Student: The target is the plasmid stabilization system protein from Hyphomicrobiales: MQQLPVYYLREALSDIENIFAYVLKQSQSAVVAIRFVERIYNRCEKIGNAPSGGVKRDDLAQGIRLVPFEKTAVILYRIENQTVQITNIFAGGRDYAAILRHKENDDPV

The starting nanobody, numbered sequentially along its chain, is: DVQLQASGGGSVQAGGSLRLSCVASQNFTDRFLPGWYRQVPGSQRERVALIYMDGTAYAGSVEGRFTISRDNAKNSIYLQMNNLKPEDSAVYYCRAYLRGSYWGQGTQVTVSS

Here is the predicted structure of the unmutated complex.
């Protein structure tokens, strides 16, 4: 099956809420923030149509794949149990490699 | 899993009112951007009304006529639709961003001139 259902892990949902709050503050427009989050969700849903299309980043975390979104954001996911699981969304040039290395160092085996 | 059930649709003449309800089977208050969408056959679903942390947002075509509200005690959101027009005819869906992406079942609204 090429098409897989897309699920959001709690951390990914928290990332989206933080992005919403940031965009709302910067634009001072709820419409702008809502539309940006809707585009994030739409891009995540499209991952389910071609789950193998993301760049493999096992160097960041085992089984992680990455797709870029609108220049400065990345969507991280893994394929597990024939589903796409959105693990994180990082925006604004965040050093996601450093963030993810902290998680790996906390669980060496 | 959260189940979403939309109801309250029906047929009315132009200028009439309807109130739609969307009931969640579990706690609705933990959901981000609950709201109403509508779809005419052959078209994409369009946003009608959303609730966010500090307010509400409406499509321009319904602003001033439609009001979204939430009742957390009943795990429900509502859409009060006043001064209905034939172009408001559509299937109305409620949605919340949940673990897993899904839409509730829709309710038909038909406005005759």

All structures and effects on binding here are computed predictions, not measurements.

What does A57L/G100Y do? The binder's Ala57 only grazes target Ile34, and its Gly100 hardly reaches target Val6, Tyr7 and Tyr8.

Tutor: The pair is predicted to boost binding, so this mutant becomes the template. Leu57 in CDR2 rests against target Val31 and Ile34, and Tyr100 in CDR3 against target Tyr7. The added nonpolar contact probably helps, though either substitution could be responsible.

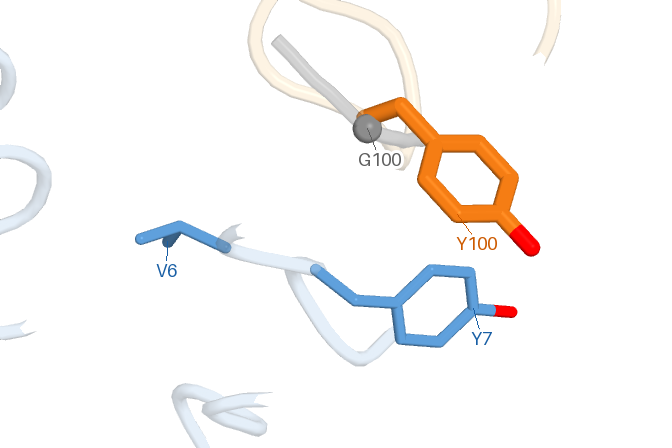
G100Y is shown with the old residue in gray, the new one in orange, and target Val6 and Tyr7 in blue. Only one of the repeated predictions is pictured each time, with dashes for its possible hydrogen bonds; the text counts only contacts that most of the models share.

Student: What about Y52P/Y97R? Binder Tyr52 touches target Phe20, Ala30 and Ile34, while binder Tyr97 meets target Tyr41.

Tutor: Computed binding goes down sharply, and no reliable pose emerges. Losing either ring could matter, and proline may also distort CDR2.

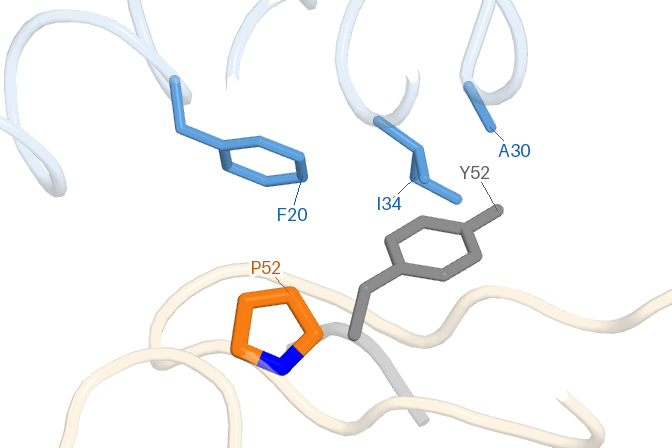
Y52P is shown with target Phe20, Ala30 and Ile34.

Student: And L33D? Leu33, in CDR1, lies against target Phe20 and Val37.

Tutor: It is computed to be very unfavorable. The model cannot place this mutant with confidence, but burying a charge against those hydrophobic residues is probably costly.

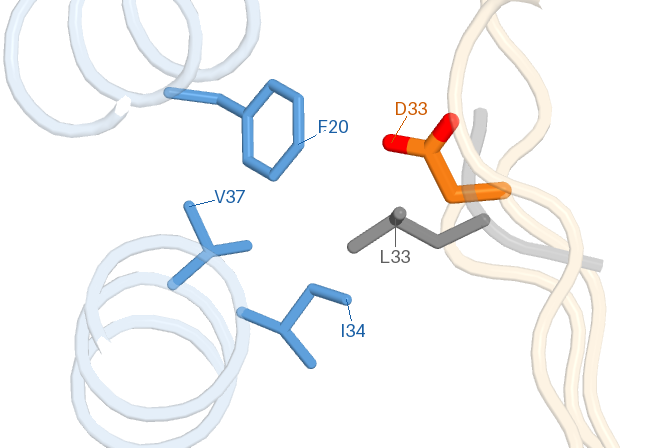
L33D appears beside target Phe20, Ile34 and Val37.

Student: Met53 in CDR2 also touches target Phe20. How does M53V fare?

Tutor: Predicted binding is about the same, so the template keeps methionine. Valine makes no steady contact, which suggests that Met53 contributes little in this pose.

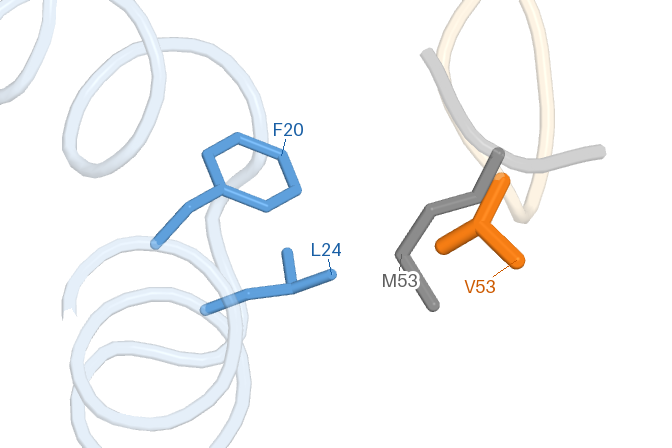
M53V is drawn with target Phe20 and Leu24.

Student: F32L/Y52T changes binder Tyr52 along with Phe32, which contacts target Ile16, Glu17, Phe20 and Val37. What happens?

Tutor: The mutant is predicted to bind more weakly, and its pose is uncertain. Smaller side chains may cover the area around target Phe20 less well.

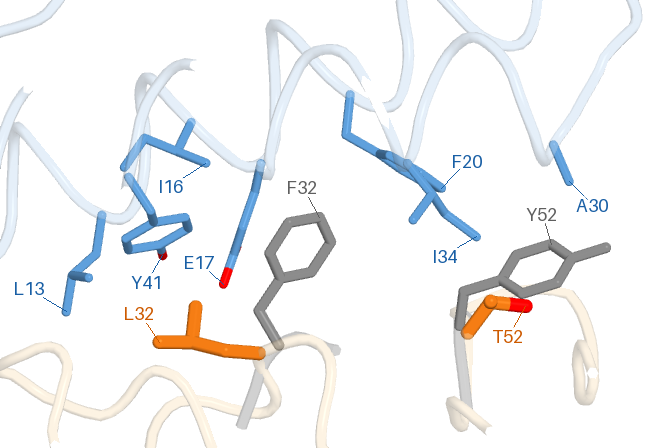
F32L/Y52T is laid onto the template's pose near target Ile16, Glu17, Phe20 and Ile34.

Student: What of Y100S/S101F? In CDR3, Tyr100 touches target Tyr7, and Ser101 hydrogen-bonds to target Glu45.

Tutor: Computed binding holds level, and the template stays. Ser100 still touches target Tyr7, while Phe101 gives up the hydrogen bond and lies against target Tyr41 and Glu45. Gains and losses may cancel, or both may be small.

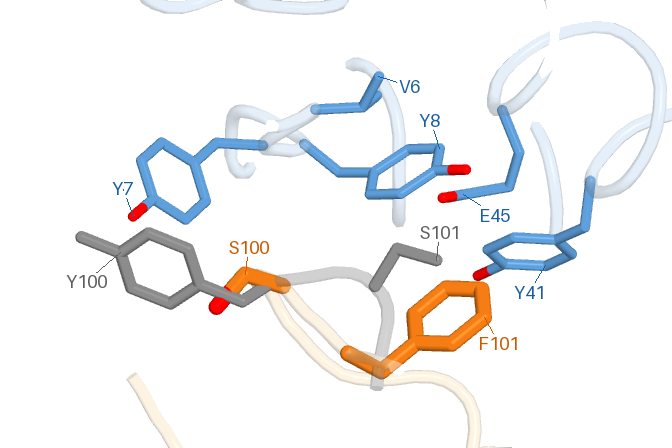
Y100S/S101F is shown with target Tyr7, Tyr41 and Glu45.

Student: Y52V/R99F alters binder Tyr52 and Arg99. That arginine touches and hydrogen-bonds to target Tyr7, pairs backbones with target Tyr8, and sits near the like charge of target Arg10. What is the result?

Tutor: The pair is predicted to diminish binding. Without a dependable pose, I can only infer that any relief of charge repulsion is outweighed by what is lost.

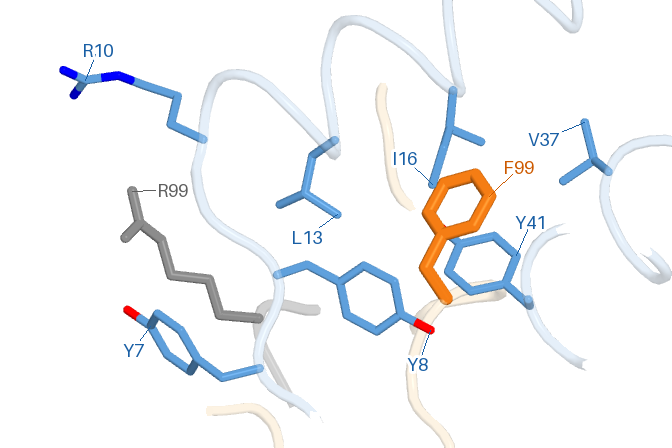
R99F is overlaid on the template's pose near target Tyr7, Tyr8 and Arg10.

Student: How about Y52K alone, at the binder position facing target Phe20, Ala30 and Ile34?

Tutor: Computed binding falls steeply, with no trustworthy pose. A flexible, charged lysine is probably a poor replacement for a ring on that nonpolar patch.

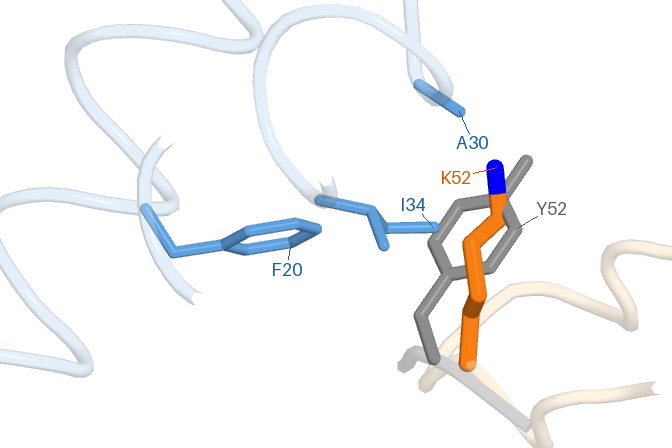
Y52K is laid onto the template's pose beside target Phe20, Ala30 and Ile34.

Student: And F32K, replacing the CDR1 ring that meets target Ile16, Glu17, Phe20 and Val37?

Tutor: It is computed to be unfavorable, and its placement is unresolved. Lysine could in principle pair with target Glu17, but the other neighbors are hydrophobic and likely suit phenylalanine better.

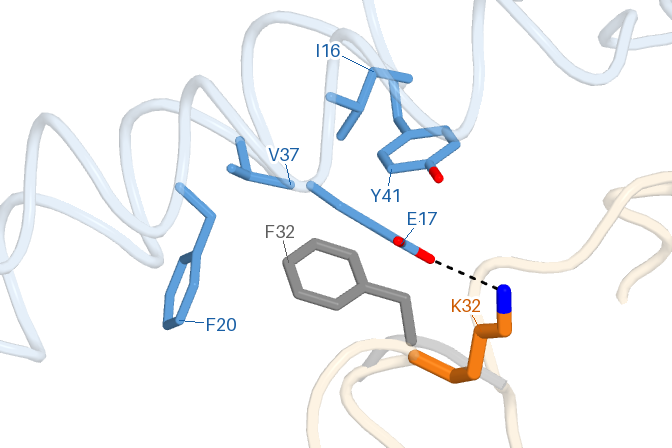
F32K appears with target Ile16, Glu17, Phe20 and Val37.

Student: L33F/Y52L changes two binder residues that both touch target Phe20. What follows?

Tutor: This mutant is predicted to bind more weakly and has no convincing pose. Both new residues are hydrophobic, so shape seems to matter too, although neither can be singled out.

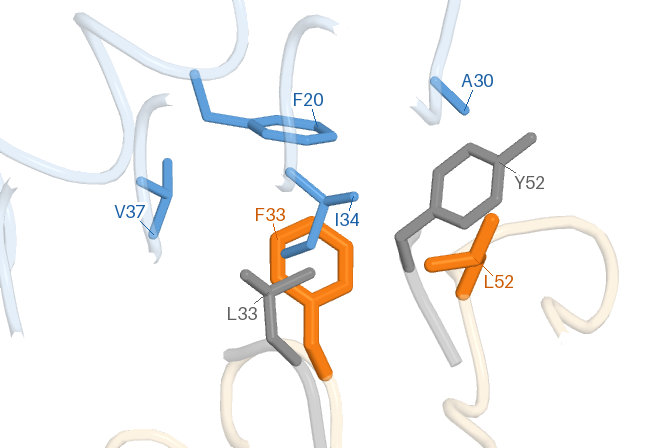
L33F/Y52L is drawn with target Phe20, Ala30, Ile34 and Val37.

Student: What about L50Y/R99H? Leu50 in CDR2 touches target Ile34, and binder Arg99 lies along target Tyr7 and Tyr8.

Tutor: Predicted binding barely moves, so neither is kept. Tyr50 adds a hydrogen bond to target Glu38. His99 retains the contacts with target Tyr7 and Tyr8 and reaches target Leu13, but binder Tyr52 loses target Ile34. The extra contacts bring no evident net gain.

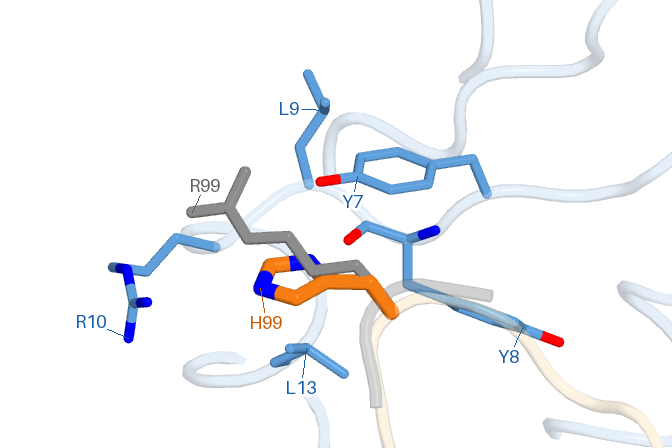
R99H is shown with target Tyr7, Tyr8, Arg10 and Leu13.

Student: Gly55 in CDR2 has no consistent contact with the target. What does G55F do?

Tutor: Computed binding goes up greatly, and this becomes the template. Phe55 settles against target Phe20, Leu24 and Ala30, probably burying hydrophobic surface that glycine cannot cover.

The pose also shifts. Binder Phe32 leaves target Ile16, Glu17 and Phe20 for Leu13. Binder Arg31 now touches that leucine too, and makes a backbone hydrogen bond to target Tyr41.

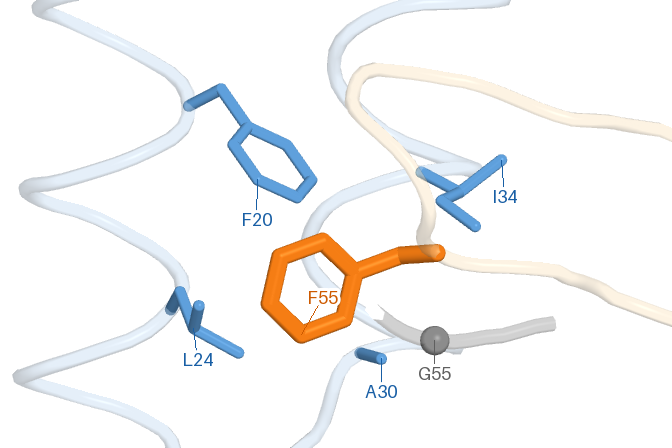
G55F appears with target Phe20, Leu24, Ala30 and Ile34.

Student: In this pose, binder Leu33 contacts target Val37, Glu38 and Tyr41. How does L33V do?

Tutor: It is predicted to diminish binding severely. Valine makes no lasting contact, the pose moves, and binder Arg31, Phe32 and Leu50 each lose an interaction. Leucine's extra reach probably helps seat the surrounding residues.

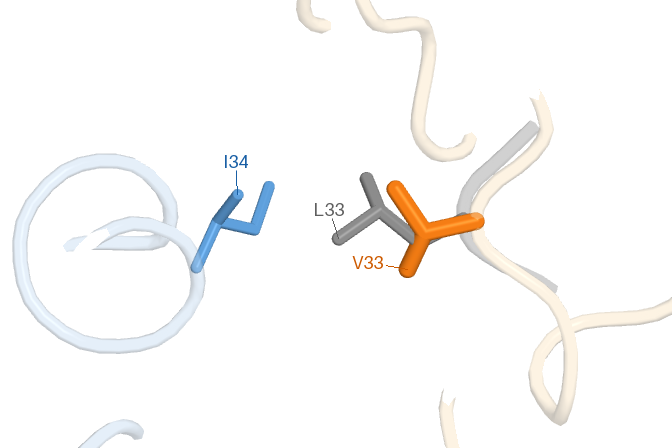
L33V is shown near target Ile34, with the template laid onto the new pose.

Student: And Y52R/R95Y? Binder Tyr52 now touches target Phe20 and Val37 and hydrogen-bonds to the backbone of target Glu17. Arg95 in CDR3 forms a salt bridge with target Glu45.

Tutor: The pair is computed to be strongly unfavorable, with no reliable structure. It puts a charge at a hydrophobic site and removes a salt bridge partner, and either could explain the drop.

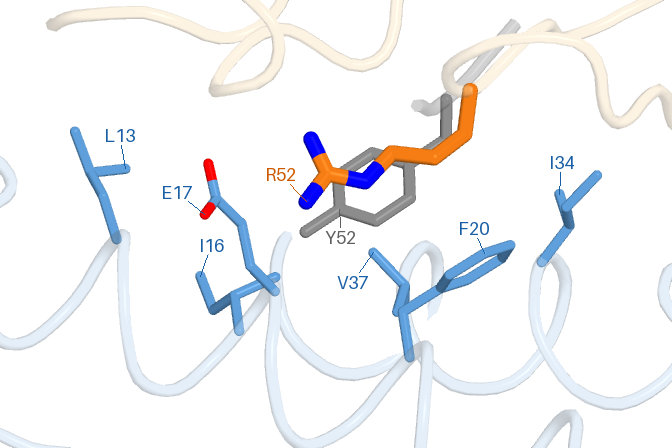
Y52R is drawn with target Glu17, Phe20 and Val37.

Student: What about Y52T by itself, replacing that ring next to target Phe20 and Val37?

Tutor: The mutant is predicted to bind far more weakly. Its pose is uncertain, but threonine is probably too short to fill the ring's place, despite also having a hydroxyl.

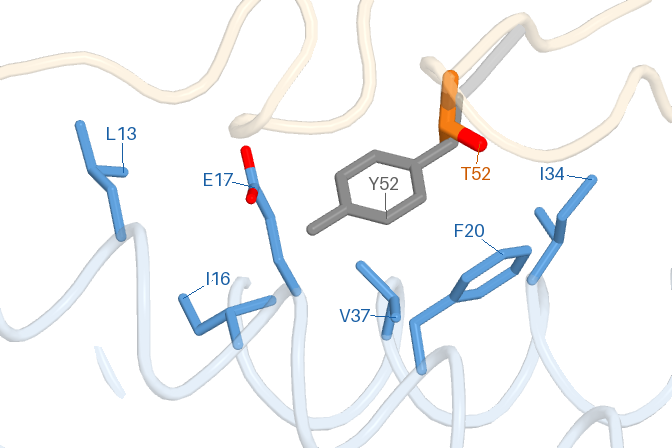
Y52T is overlaid on the template's pose near target Glu17, Phe20 and Val37.

Student: And Y52D, where the same tyrosine reaches the backbone of target Glu17?

Tutor: Computed binding goes down heavily, again without a settled pose. Aspartate would offer little nonpolar surface and might be repelled by that glutamate.

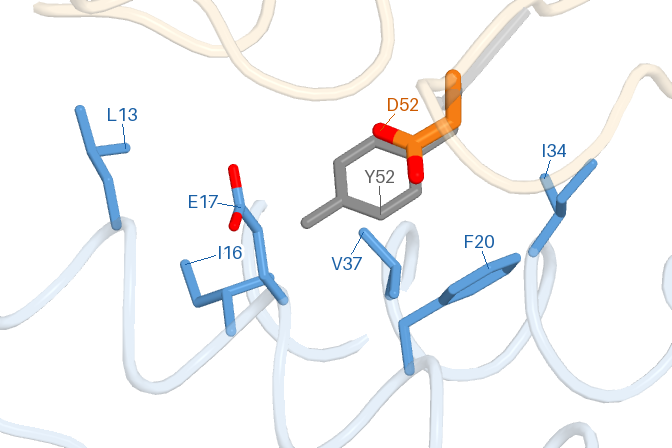
Y52D is laid onto the template's pose beside target Glu17, Phe20 and Val37.

Student: How does Y52F fare among the same target neighbors, Glu17, Phe20 and Val37?

Tutor: It is predicted to bind more tightly and becomes the template. Phe52 keeps the contacts with target Phe20 and Val37 without the hydrogen bond. The ring seems to be what counts, and the hydroxyl's bond may not repay the cost of removing it from water.

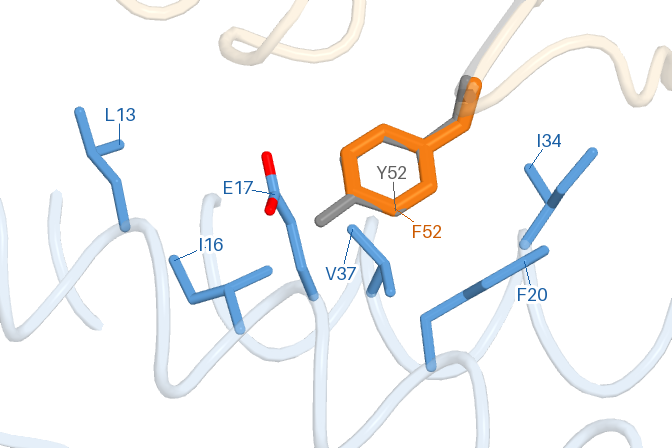
Y52F appears with target Glu17, Phe20 and Val37.

Student: Binder Arg99 now pairs backbones with target Val6 and touches target Tyr7. What does R99Y do?

Tutor: It is computed to be highly unfavorable. Tyr99 contacts target Tyr7 and Leu13 and pairs with the backbone of target Tyr8 instead, while binder Arg95 and Ser101 lose their bonds to target Glu45. In this template, tyrosine may pull CDR3 away from that glutamate.

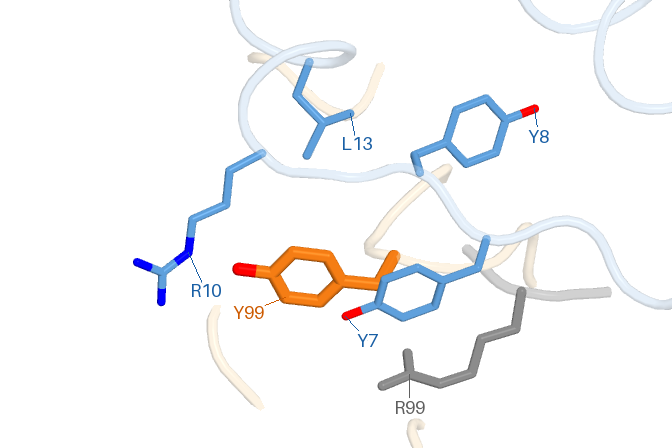
R99Y is shown with target Tyr7, Tyr8, Arg10 and Leu13, with the template laid onto the new pose.

Student: And Y100G? Binder Tyr100 currently rests on target Pro5.

Tutor: Predicted binding is essentially unchanged, so tyrosine stays. Glycine has no stable contact and binder Ser101 loses its bond to target Glu45, while binder Phe52 gains target Ile16. The ring at position 100 appears dispensable here.

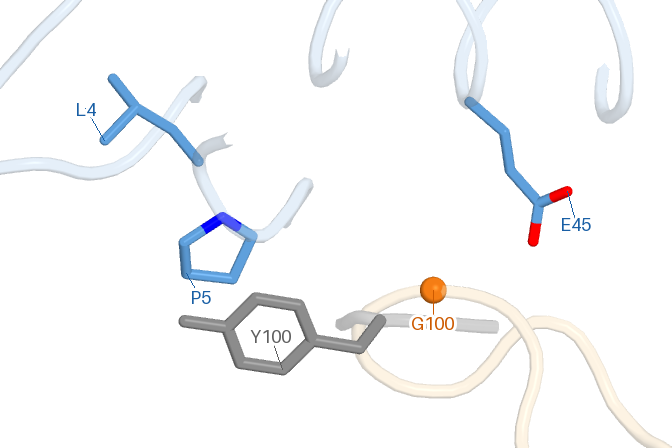
Y100G is drawn with target Leu4, Pro5 and Glu45.

Student: Which design comes out best overall?

Tutor: The template carrying Y52F/G55F/A57L/G100Y is predicted to bind far more tightly than the start, with moderate confidence in its modeled interface. Its sequence is: DVQLQASGGGSVQAGGSLRLSCVASQNFTDRFLPGWYRQVPGSQRERVALIFMDFTLYAGSVEGRFTISRDNAKNSIYLQMNNLKPEDSAVYYCRAYLRYSYWGQGTQVTVSS

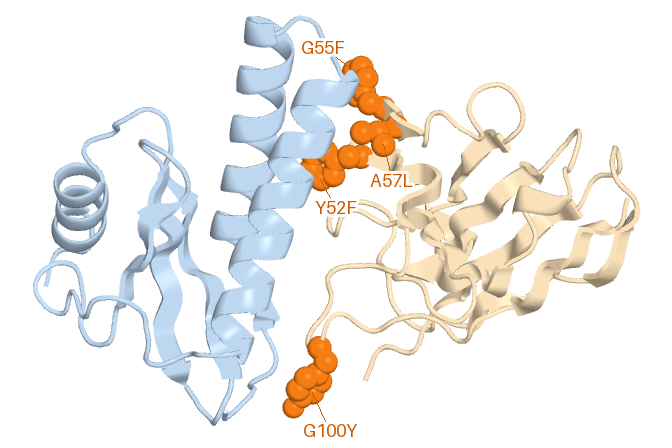
The final complex shows the target in pale blue and the binder in pale orange, with side chains that differ from the start as orange spheres.

Student: What does this target want from a binder?

Tutor: The predictions favor hydrophobic cover for the target's helical surface around Phe20, Leu24, Ala30, Ile34 and Val37. The clearest preferences are for phenylalanine at binder positions 52 and 55 and leucine at 33. Binder Leu57 extends that cover, though its effect is never isolated.

Around this core, the favored model has salt bridges from binder Arg31, Arg47 and Arg95 to target Glu17, Glu38 and Glu45, respectively, and it pairs the backbone of binder Arg99 with target Val6. Binder position 100 is tolerant, as is 53 in the earlier pose.

The predictions disfavor the charged replacements tried at binder positions 32, 33 and 52, a shorter side chain at 33, loss of the aromatic ring at 52, and tyrosine at 99.